# Side-chain swaps in a minibinder against a DUF861 domain-containing protein

The target was a DUF861 domain-containing protein from an Actinomycetes bacterium.

Target sequence: MSGTTIPHLNVHDTEWAPMELGHESILYRSADRLRIAGTFKESGTLRLLMPFDEFVYVIAGTVTMTNHDVDQTFTAGPGEAFWVMQGSDVTWTMSDDFHDITVLISDTPMSG

Starting binder sequence: MTIDYFVMFPNEDEAFLLILRRSDDGETKEYTGESVLLKRDADDVWTVTKAANPDDEDYKEGKRFRLTENAGADKSSYKGFFPSVTLEPLD

Modelled complex:
């Protein structure tokens, strides 16, 4: 545990890997697979029963979030942040240029 | 339209399934997606126990699927931790 290097990246100058919905650059995965942090460029509309908590800070573009549990809707743009709790029934509507940095935290391991 | 499936397994008998629908016009992919929760009945047979989109008849509660994790050239992932899978509906 102690003696591990500190992962770091520049969200505007990092190596991107392709993924469905766009591109990703993973900053950190904890050994127990309960925590992941990364920066993502993605788009589309996803209706999810959130399998984990997700902290989001928007770097570019927009996302409109609809929380169906309480009929909450908001749009977040660059410089805005939010936290989606595990178990929430949400829709993410992302612009074509959506780019964020996130931390994902789960109570069960995040790997298939 | 293409449909792709990705999973996270909290444990051996439960799965979070992401269903992605896309259209591809050669330059830009348009995605709509939804998730369901699955419970293993036996081996590779799984039943939907909860669906985010209750209006989607193909993936509503009670639907059963054979789920196989993709491998080799067909392997892909979403966000570095949702491996892709193949779903075959069962009736």
């Amino acid at each position: 545990m102690s003696g591990t290097t500190i992962p770091h990246l520049n969200v505007h100058d990092t190596e991107w890997a392709p993924m469905e919905l766009g591109h990703e650059s993973i900053l950190y995965r904890s050994a127990d697979r309960l925590r992941i942090a990364g920066t993502f460029k993605e788009s589309g509309t996803l209706r999810l029963l959130m399998p984990f908590d997700e902290f989001v800070y928007v770097i570019a573009g927009t996302v409109t979030m609809t929380n169906h549990d309480v009929d909450q809707t908001f749009t977040a743009g660059p410089g805005e942040a939010f936290w989606v709790m595990q178990g929430s029934d949400v829709t993410w509507t992302m612009s074509d240029d959506f780019h964020d940095i996130t931390v994902l935290i789960s109570d069960t391991p995040m790997s298939g | 339209m293409t449909i792709d499936y990705f999973v996270m397994f909290p444990n051996e008998d439960e799965a979070f399934l992401l269903i992605l629908r896309r259209s591809d016009d050669g330059e830009t992919k348009e995605y709509t997606g939804e998730s369901v929760l699955l419970k293993r009945d036996a081996d590779d047979v799984w039943t939907v126990t909860k669906a985010a989109n209750p209006d989607d008849e193909d993936y509503k509660e009670g639907k059963r699927f054979r789920l196989t994790e993709n491998a080799g050239a067909d392997k892909s992932s979403y966000k570095g931790f949702f491996p892709s899978v193949t779903l075959e509906p069962l009736d």

All structures and outcomes reported here were computed, and none rests on a measurement.

## 1. Ala52→Tyr and Phe81→Ile

The first step swapped two binder loop residues, Ala52→Tyr and Phe81→Ile, and gave a poorer predicted binder, so the starting design remained the current lead. Ala52 had rested against target Arg47 and Leu49, with a backbone hydrogen bond to Arg47, whereas tyrosine only grazed them. Ile81 kept the phenylalanine's hydrophobic contacts with target Ile36, Phe52 and Met110 but did not reach Leu104. Either loss could have mattered.

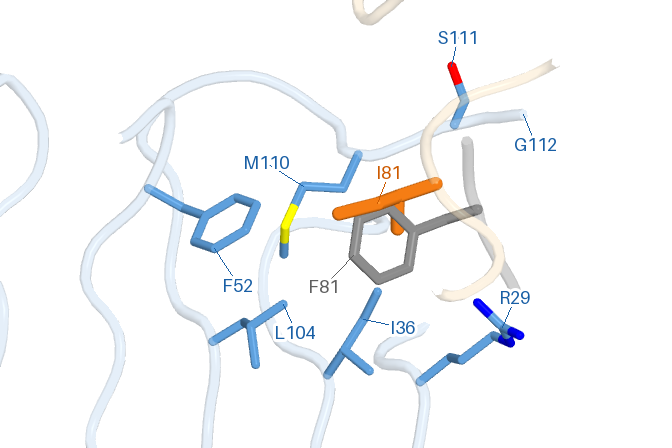
Phe81→Ile near target Ile36, Phe52, Leu104 and Met110, with the old side chain gray, the new one orange and target residues blue. These views use one predicted model apiece and draw its polar contacts as dashes; the text counts only contacts that most of the models share.

## 2. Leu18→Ile and Phe82→Tyr

Leu18→Ile in strand 2 and Phe82→Tyr in a loop left predicted affinity about the same and were not kept. Ile18 met target Leu48 more closely than leucine had, and either ring at position 82 lay against target Phe52. These conservative swaps largely preserved the local chemistry.

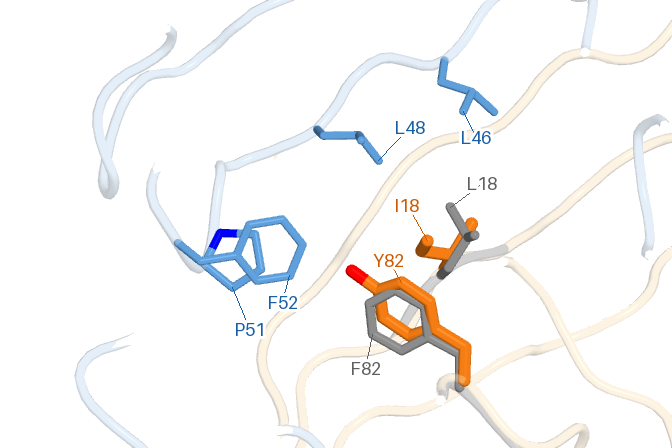
Leu18→Ile and Phe82→Tyr with target Leu46, Leu48, Pro51 and Phe52.

## 3. Lys50→Glu and Lys79→Pro

With Lys50→Glu in strand 4 and Lys79→Pro in a loop, the modelled interface deteriorated sharply, and both were discarded. Position 50 still contacted target Leu49. Pro79 touched target Met19 and Phe40 but lost the lysine's salt bridges to Glu42 and Glu54 and its backbone hydrogen bond to Glu24. Proline has neither a charge nor a backbone NH to offer this acidic patch, making it the likelier cause.

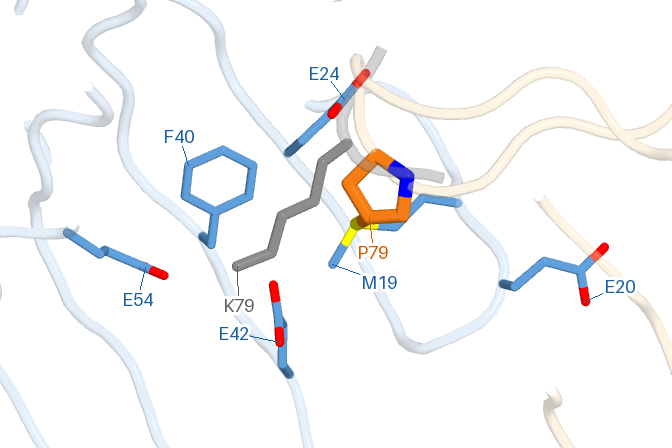
Lys79→Pro among target Met19, Glu24, Phe40, Glu42 and Glu54.

## 4. Gly80→Lys and Phe81→Tyr

The adjacent loop swaps Gly80→Lys and Phe81→Tyr were computed to be unfavorable and were dropped. The Gly80 backbone had hydrogen-bonded to target Glu24 and Arg29, while lysine found no stable partner. Tyr81 left the target's hydrophobic pocket and only brushed Ser111. A side chain at position 80, or a hydroxyl in nonpolar surroundings, may have displaced the loop.

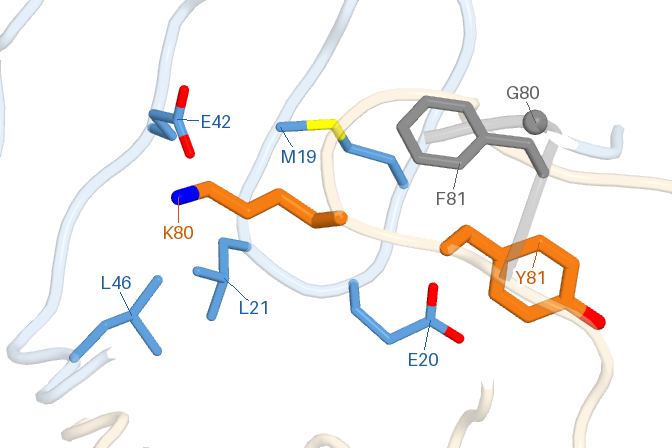
Gly80→Lys and Phe81→Tyr, with the old binder overlaid on the new pose and target Met19, Glu20, Leu21, Glu42 and Leu46 drawn.

## 5. Met8→Phe

Met8→Phe in strand 1 improved the modelled interface and became part of the current lead. Methionine had contacted target Pro51, Phe52 and Met110, and the ring retained Pro51 and Met110. Elsewhere, binder Tyr31 gained contact with target Ser43, while binder Lys79 lost its bonds to target Glu24 and Glu54. A rigid aromatic group may suit the nonpolar patch, although the contacts alone did not explain the gain.

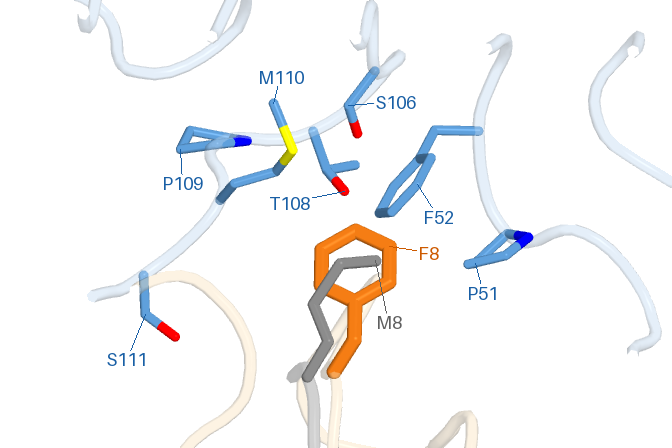
Met8→Phe beside target Pro51, Phe52 and Met110.

## 6. Ser77→Lys and Phe81→Gln

Predicted affinity was lower after the loop swaps Ser77→Lys and Phe81→Gln, so the current lead stood. Position 77 remained at the fringe of the interface. Gln81 still met target Ile36 and Met110 but lost Leu104, and its polar amide was probably a poor match for those hydrophobic neighbors.

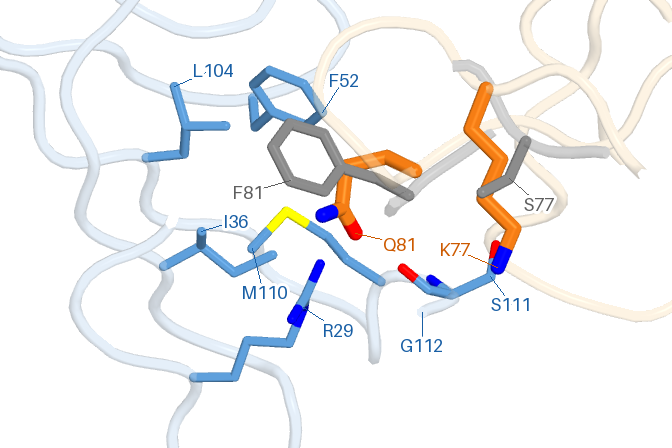
Ser77→Lys and Phe81→Gln with target Ile36, Leu104, Met110 and Ser111.

## 7. Phe8→Ala and Arg22→Met

Combining Phe8→Ala with Arg22→Met in strand 2 produced a much poorer predicted binder, which was set aside. Alanine no longer reached target Pro51 and Met110, and Met22 gave up the arginine's contact with target Glu20. The result agreed with step 5 on the value of a ring at position 8, though the two losses could not be separated.

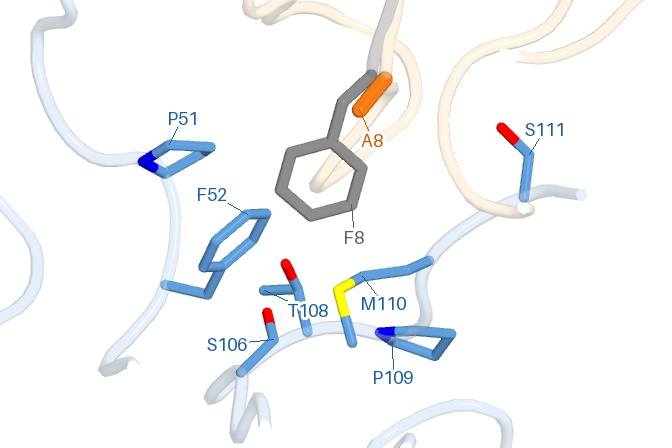
Phe8→Ala beside target Pro51, Met110 and Ser111.

## 8. Asp4→Phe and Pro10→Lys

Asp4→Phe and Pro10→Lys, both in strand 1, were computed to be favorable and were carried forward. Phe4 lay against target Glu20, replacing a carboxylate that may have repelled it. Where proline had only skimmed target Thr108, Lys10 formed a salt bridge with target Asp107 and a hydrogen bond to the Pro51 backbone. Binder Arg22 also regained its salt bridge to target Glu20. Both swaps plausibly suited the acidic surface.

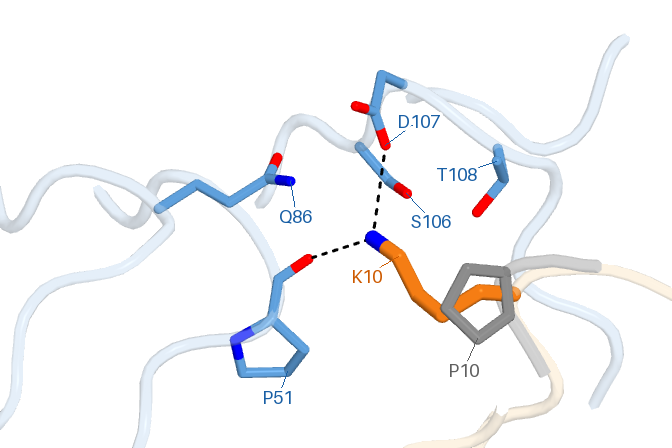
Pro10→Lys near target Pro51, Asp107 and Thr108.

## 9. Ser35→Thr and Ala51→Pro

Ser35→Thr in strand 3 and Ala51→Pro in strand 4 were together expected to hurt and were not adopted. Thr35 kept the backbone pairing with target Arg47 and added packing against Leu49, while Pro51 lost the alanine's faint touch on that leucine. Binder Lys50 also parted from target Leu49, and binder Lys10 lost its bonds to target Pro51 and Asp107, so the cost may have been indirect.

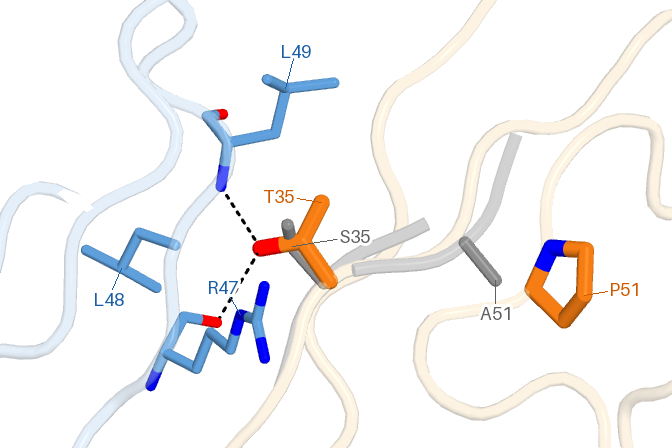
Ser35→Thr and Ala51→Pro along target Arg47, Leu48 and Leu49.

## 10. Tyr31→Asn

Tyr31→Asn in strand 3 made little difference to predicted affinity, and tyrosine stayed. Asparagine lost the contacts with target Glu20 but still touched Leu21 and paired with the Thr45 backbone. New contacts from binder Arg22 and Thr28 may have compensated for the missing ring.

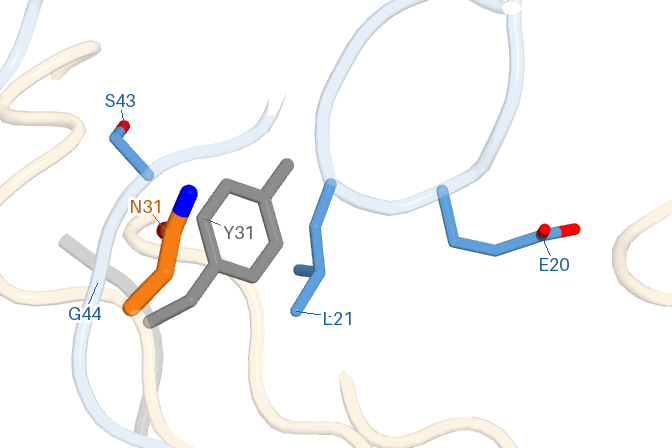
Tyr31→Asn near target Glu20, Leu21, Ser43 and Gly44.

## 11. Ala52→Tyr and Phe81→Ala

The pair Ala52→Tyr and Phe81→Ala was computed to be roughly neutral and was not retained. Tyr52 lost the backbone hydrogen bond to target Arg47 but this time settled against Arg47, Leu49 and Asp89. Ala81 kept target Phe52 and Met110 while losing Ile36 and Leu104. Packing gained by the tyrosine and elsewhere may have offset this; in any case, the ring at position 81 was not indispensable here.

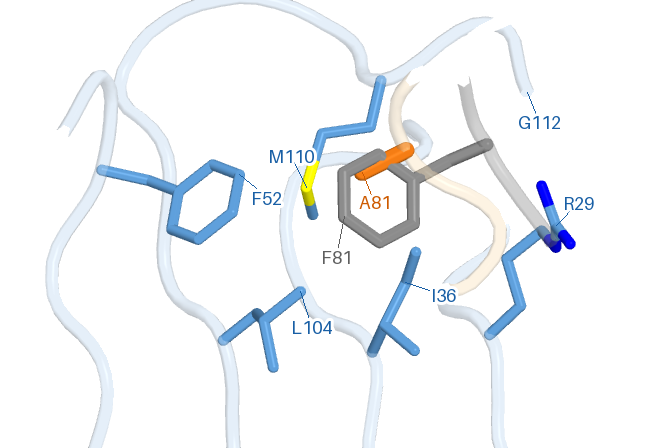
Phe81→Ala among target Ile36, Phe52, Leu104 and Met110.

## 12. Phe8→Leu and Lys10→Tyr

Phe8→Leu with Lys10→Tyr gave a comparable predicted binder, leaving the current lead in place. Leu8 held target Pro51 and Phe52, lost Met110 and gained a backbone hydrogen bond with Ser111. Tyr10 lacked the lysine's polar bonds, but binder Phe9 now contacted target Pro51 and Thr108, possibly balancing the loss.

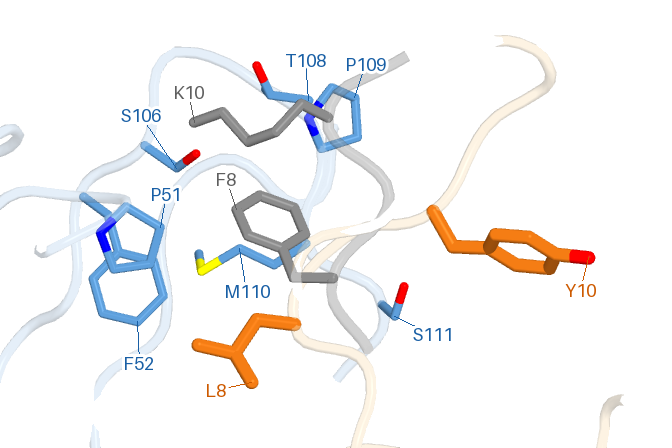
Phe8→Leu and Lys10→Tyr with target Pro51, Phe52, Met110 and Ser111.

## 13. Glu34→Gln

The modelled interface was essentially unchanged by Glu34→Gln in strand 3, and the swap was not kept. Both side chains made only glancing contact with target Arg47, suggesting that the charge here contributed little.

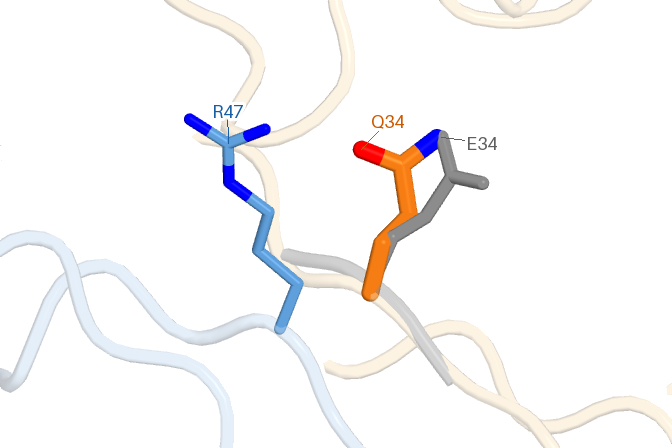
Glu34→Gln beside target Arg47.

## 14. Lys10→Gln and Lys50→Val

Predicted affinity was far lower with Lys10→Gln and Lys50→Val, and both lysines stayed. Neutral Gln10 lost the salt bridge to target Asp107 and the hydrogen bond to Pro51, while Val50 still contacted target Leu49. The same bonds had disappeared without net cost in steps 11 and 12, so their loss did not fully explain so large a drop.

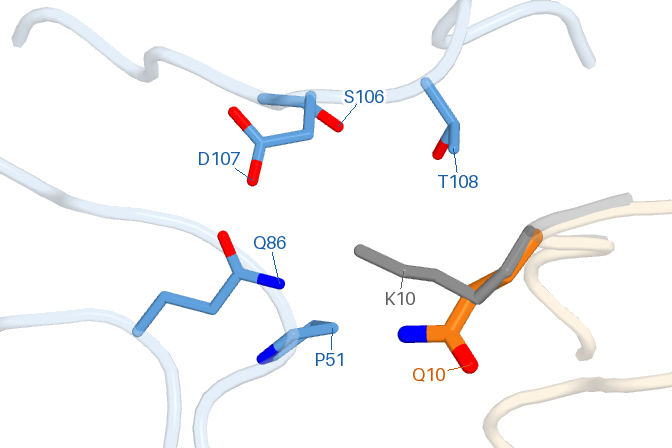
Lys10→Gln near target Pro51, Asp107 and Thr108.

## 15. Gly33→Ala and Lys79→Arg

After Gly33→Ala in strand 3 and Lys79→Arg, the modelled interface deteriorated, and the pair was rejected. Arg79 preserved the salt bridges to target Glu42 and Glu54 and added Asp100. Ala33, however, lost the glycine's backbone hydrogen bonds with target Thr45 and Arg47, suggesting that even a methyl group disturbed the strand pairing. Binder Lys10 also lost its polar bonds.

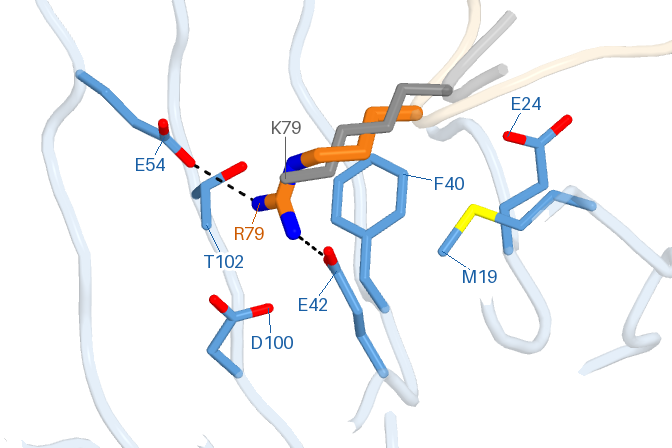
Lys79→Arg among target Phe40, Glu42, Glu54 and Asp100.

## 16. Arg22→Lys and Phe81→Glu

This step paired Arg22→Lys with Phe81→Glu and yielded a poorer predicted binder, so neither was kept. Despite its charge, the shorter Lys22 did not maintain the salt bridge to target Glu20. Glu81 paired with target Arg29 and still touched Ile36, but left Phe52, Leu104 and Met110. The new ion pair apparently could not cover the combined losses.

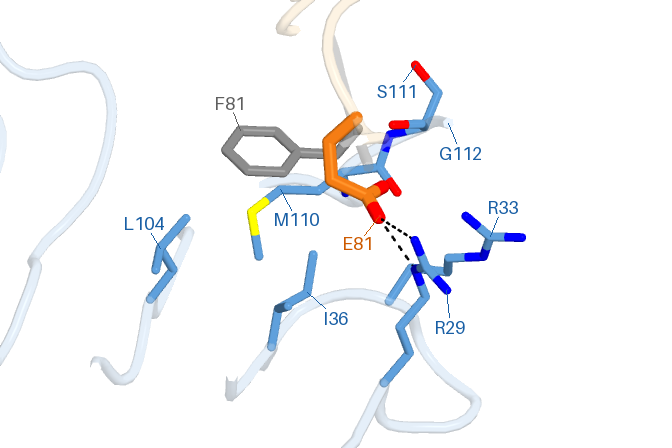
Phe81→Glu with target Arg29, Ile36, Leu104 and Met110.

## 17. Phe16→Asn and Tyr31→Asp

Phe16→Asn in strand 2 and Tyr31→Asp were computed to be unfavorable and were discarded. Asn16 stayed against target Pro51 and added a hydrogen bond to the Leu49 backbone. Asp31 lost contact with target Glu20, as asparagine had without penalty in step 10. Its negative charge near that glutamate might explain the difference, as might the removal of the Phe16 ring or the accompanying loss of binder Lys10's bonds.

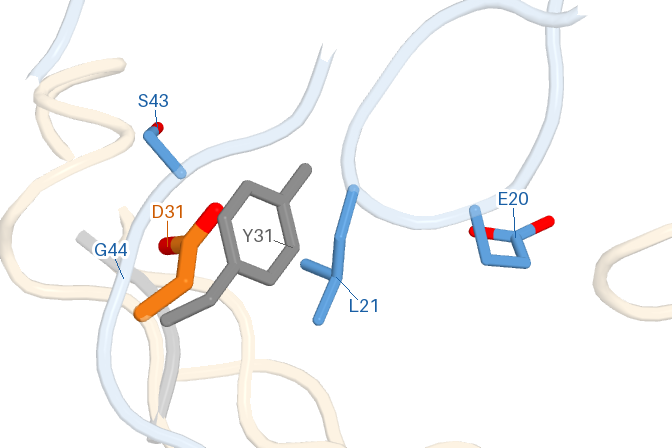
Tyr31→Asp near target Glu20, Leu21, Ser43 and Gly44.

## 18. Phe82→Ala and Pro83→Leu

Phe82→Ala and Pro83→Leu, where the loop enters strand 6, gave a better predicted binder that became the current lead. Ala82 gave up contact with target Phe52, but Leu83 lay against Ser111 and Gly112 in the target's C-terminal tail, which proline had hardly reached. Binder Phe8 gained contact with target Pro109, and the binder's Phe9 backbone bonded to target Ser111. Closer engagement of the tail probably outweighed the losses, including binder Phe81's contact with target Ile36.

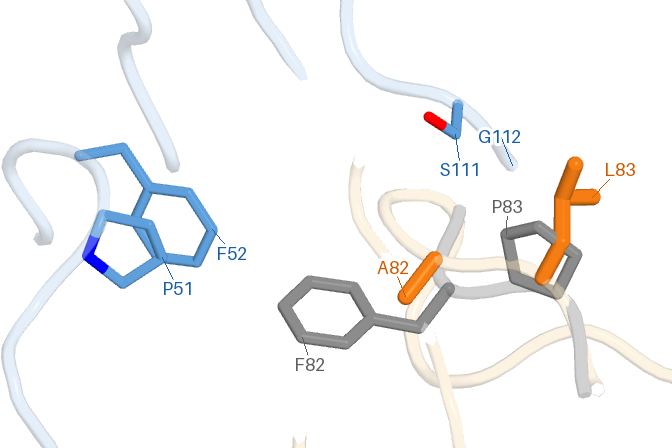
Phe82→Ala and Pro83→Leu with target Pro51, Phe52, Ser111 and Gly112.

## 19. Phe9→Met

Phe9→Met in strand 1 was expected to hurt, and phenylalanine was retained. Met9 lost the backbone hydrogen bond to target Ser111 and only grazed Thr108 and Pro109. Its binder neighbors also suffered, with Phe8 leaving target Pro109 and Lys10 losing its bonds to target Pro51 and Asp107. The ring may therefore have helped position this stretch of strand.

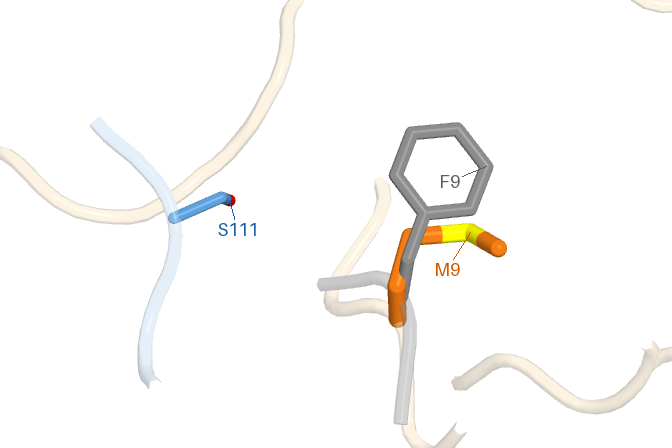
Phe9→Met beside target Ser111.

## Final design and target preferences

The best design came from step 18 and was a far better predicted binder than the start, with a confidently modelled interface. It carried Asp4→Phe, Met8→Phe, Pro10→Lys, Phe82→Ala and Pro83→Leu.

Final binder sequence: MTIFYFVFFKNEDEAFLLILRRSDDGETKEYTGESVLLKRDADDVWTVTKAANPDDEDYKEGKRFRLTENAGADKSSYKGFALSVTLEPLD

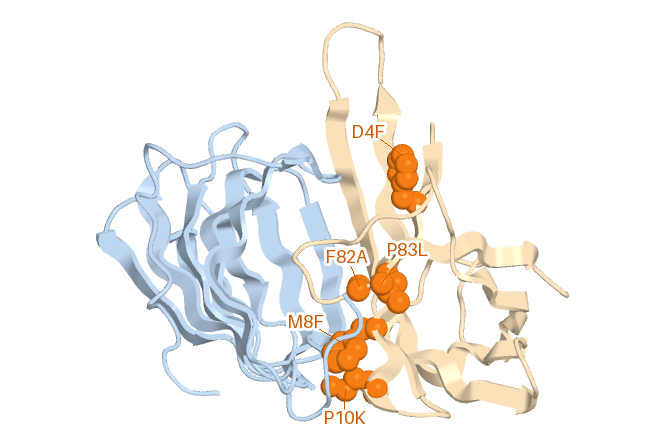
The final complex, with the target pale blue, the binder pale orange and side chains that differ from the start as orange spheres.

The predictions favored a binder whose strand 3 paired with the backbone of target Thr45 and Arg47 through Tyr31, Gly33 and Ser35. They also favored positive charges facing the target's acids: binder Lys79 at Glu42 and Glu54, Arg22 at Glu20, and Lys10 at Asp107. Nonpolar contacts came from binder Phe8 on target Pro51 and Met110, binder Phe81 on target Phe52 and Leu104, and binder Leu83 on the target's tail. Single swaps supported phenylalanine over methionine at positions 8 and 9, and showed tolerance for neutral amides at 31 and 34.

Paired swaps gave less certain guidance on what to avoid. The predictions disfavored designs with an acidic residue near target Glu20, a side chain in place of binder Gly33 or Gly80, alanine at position 8, glutamine at 10 together with valine at 50, proline at 79, or a polar group at 81.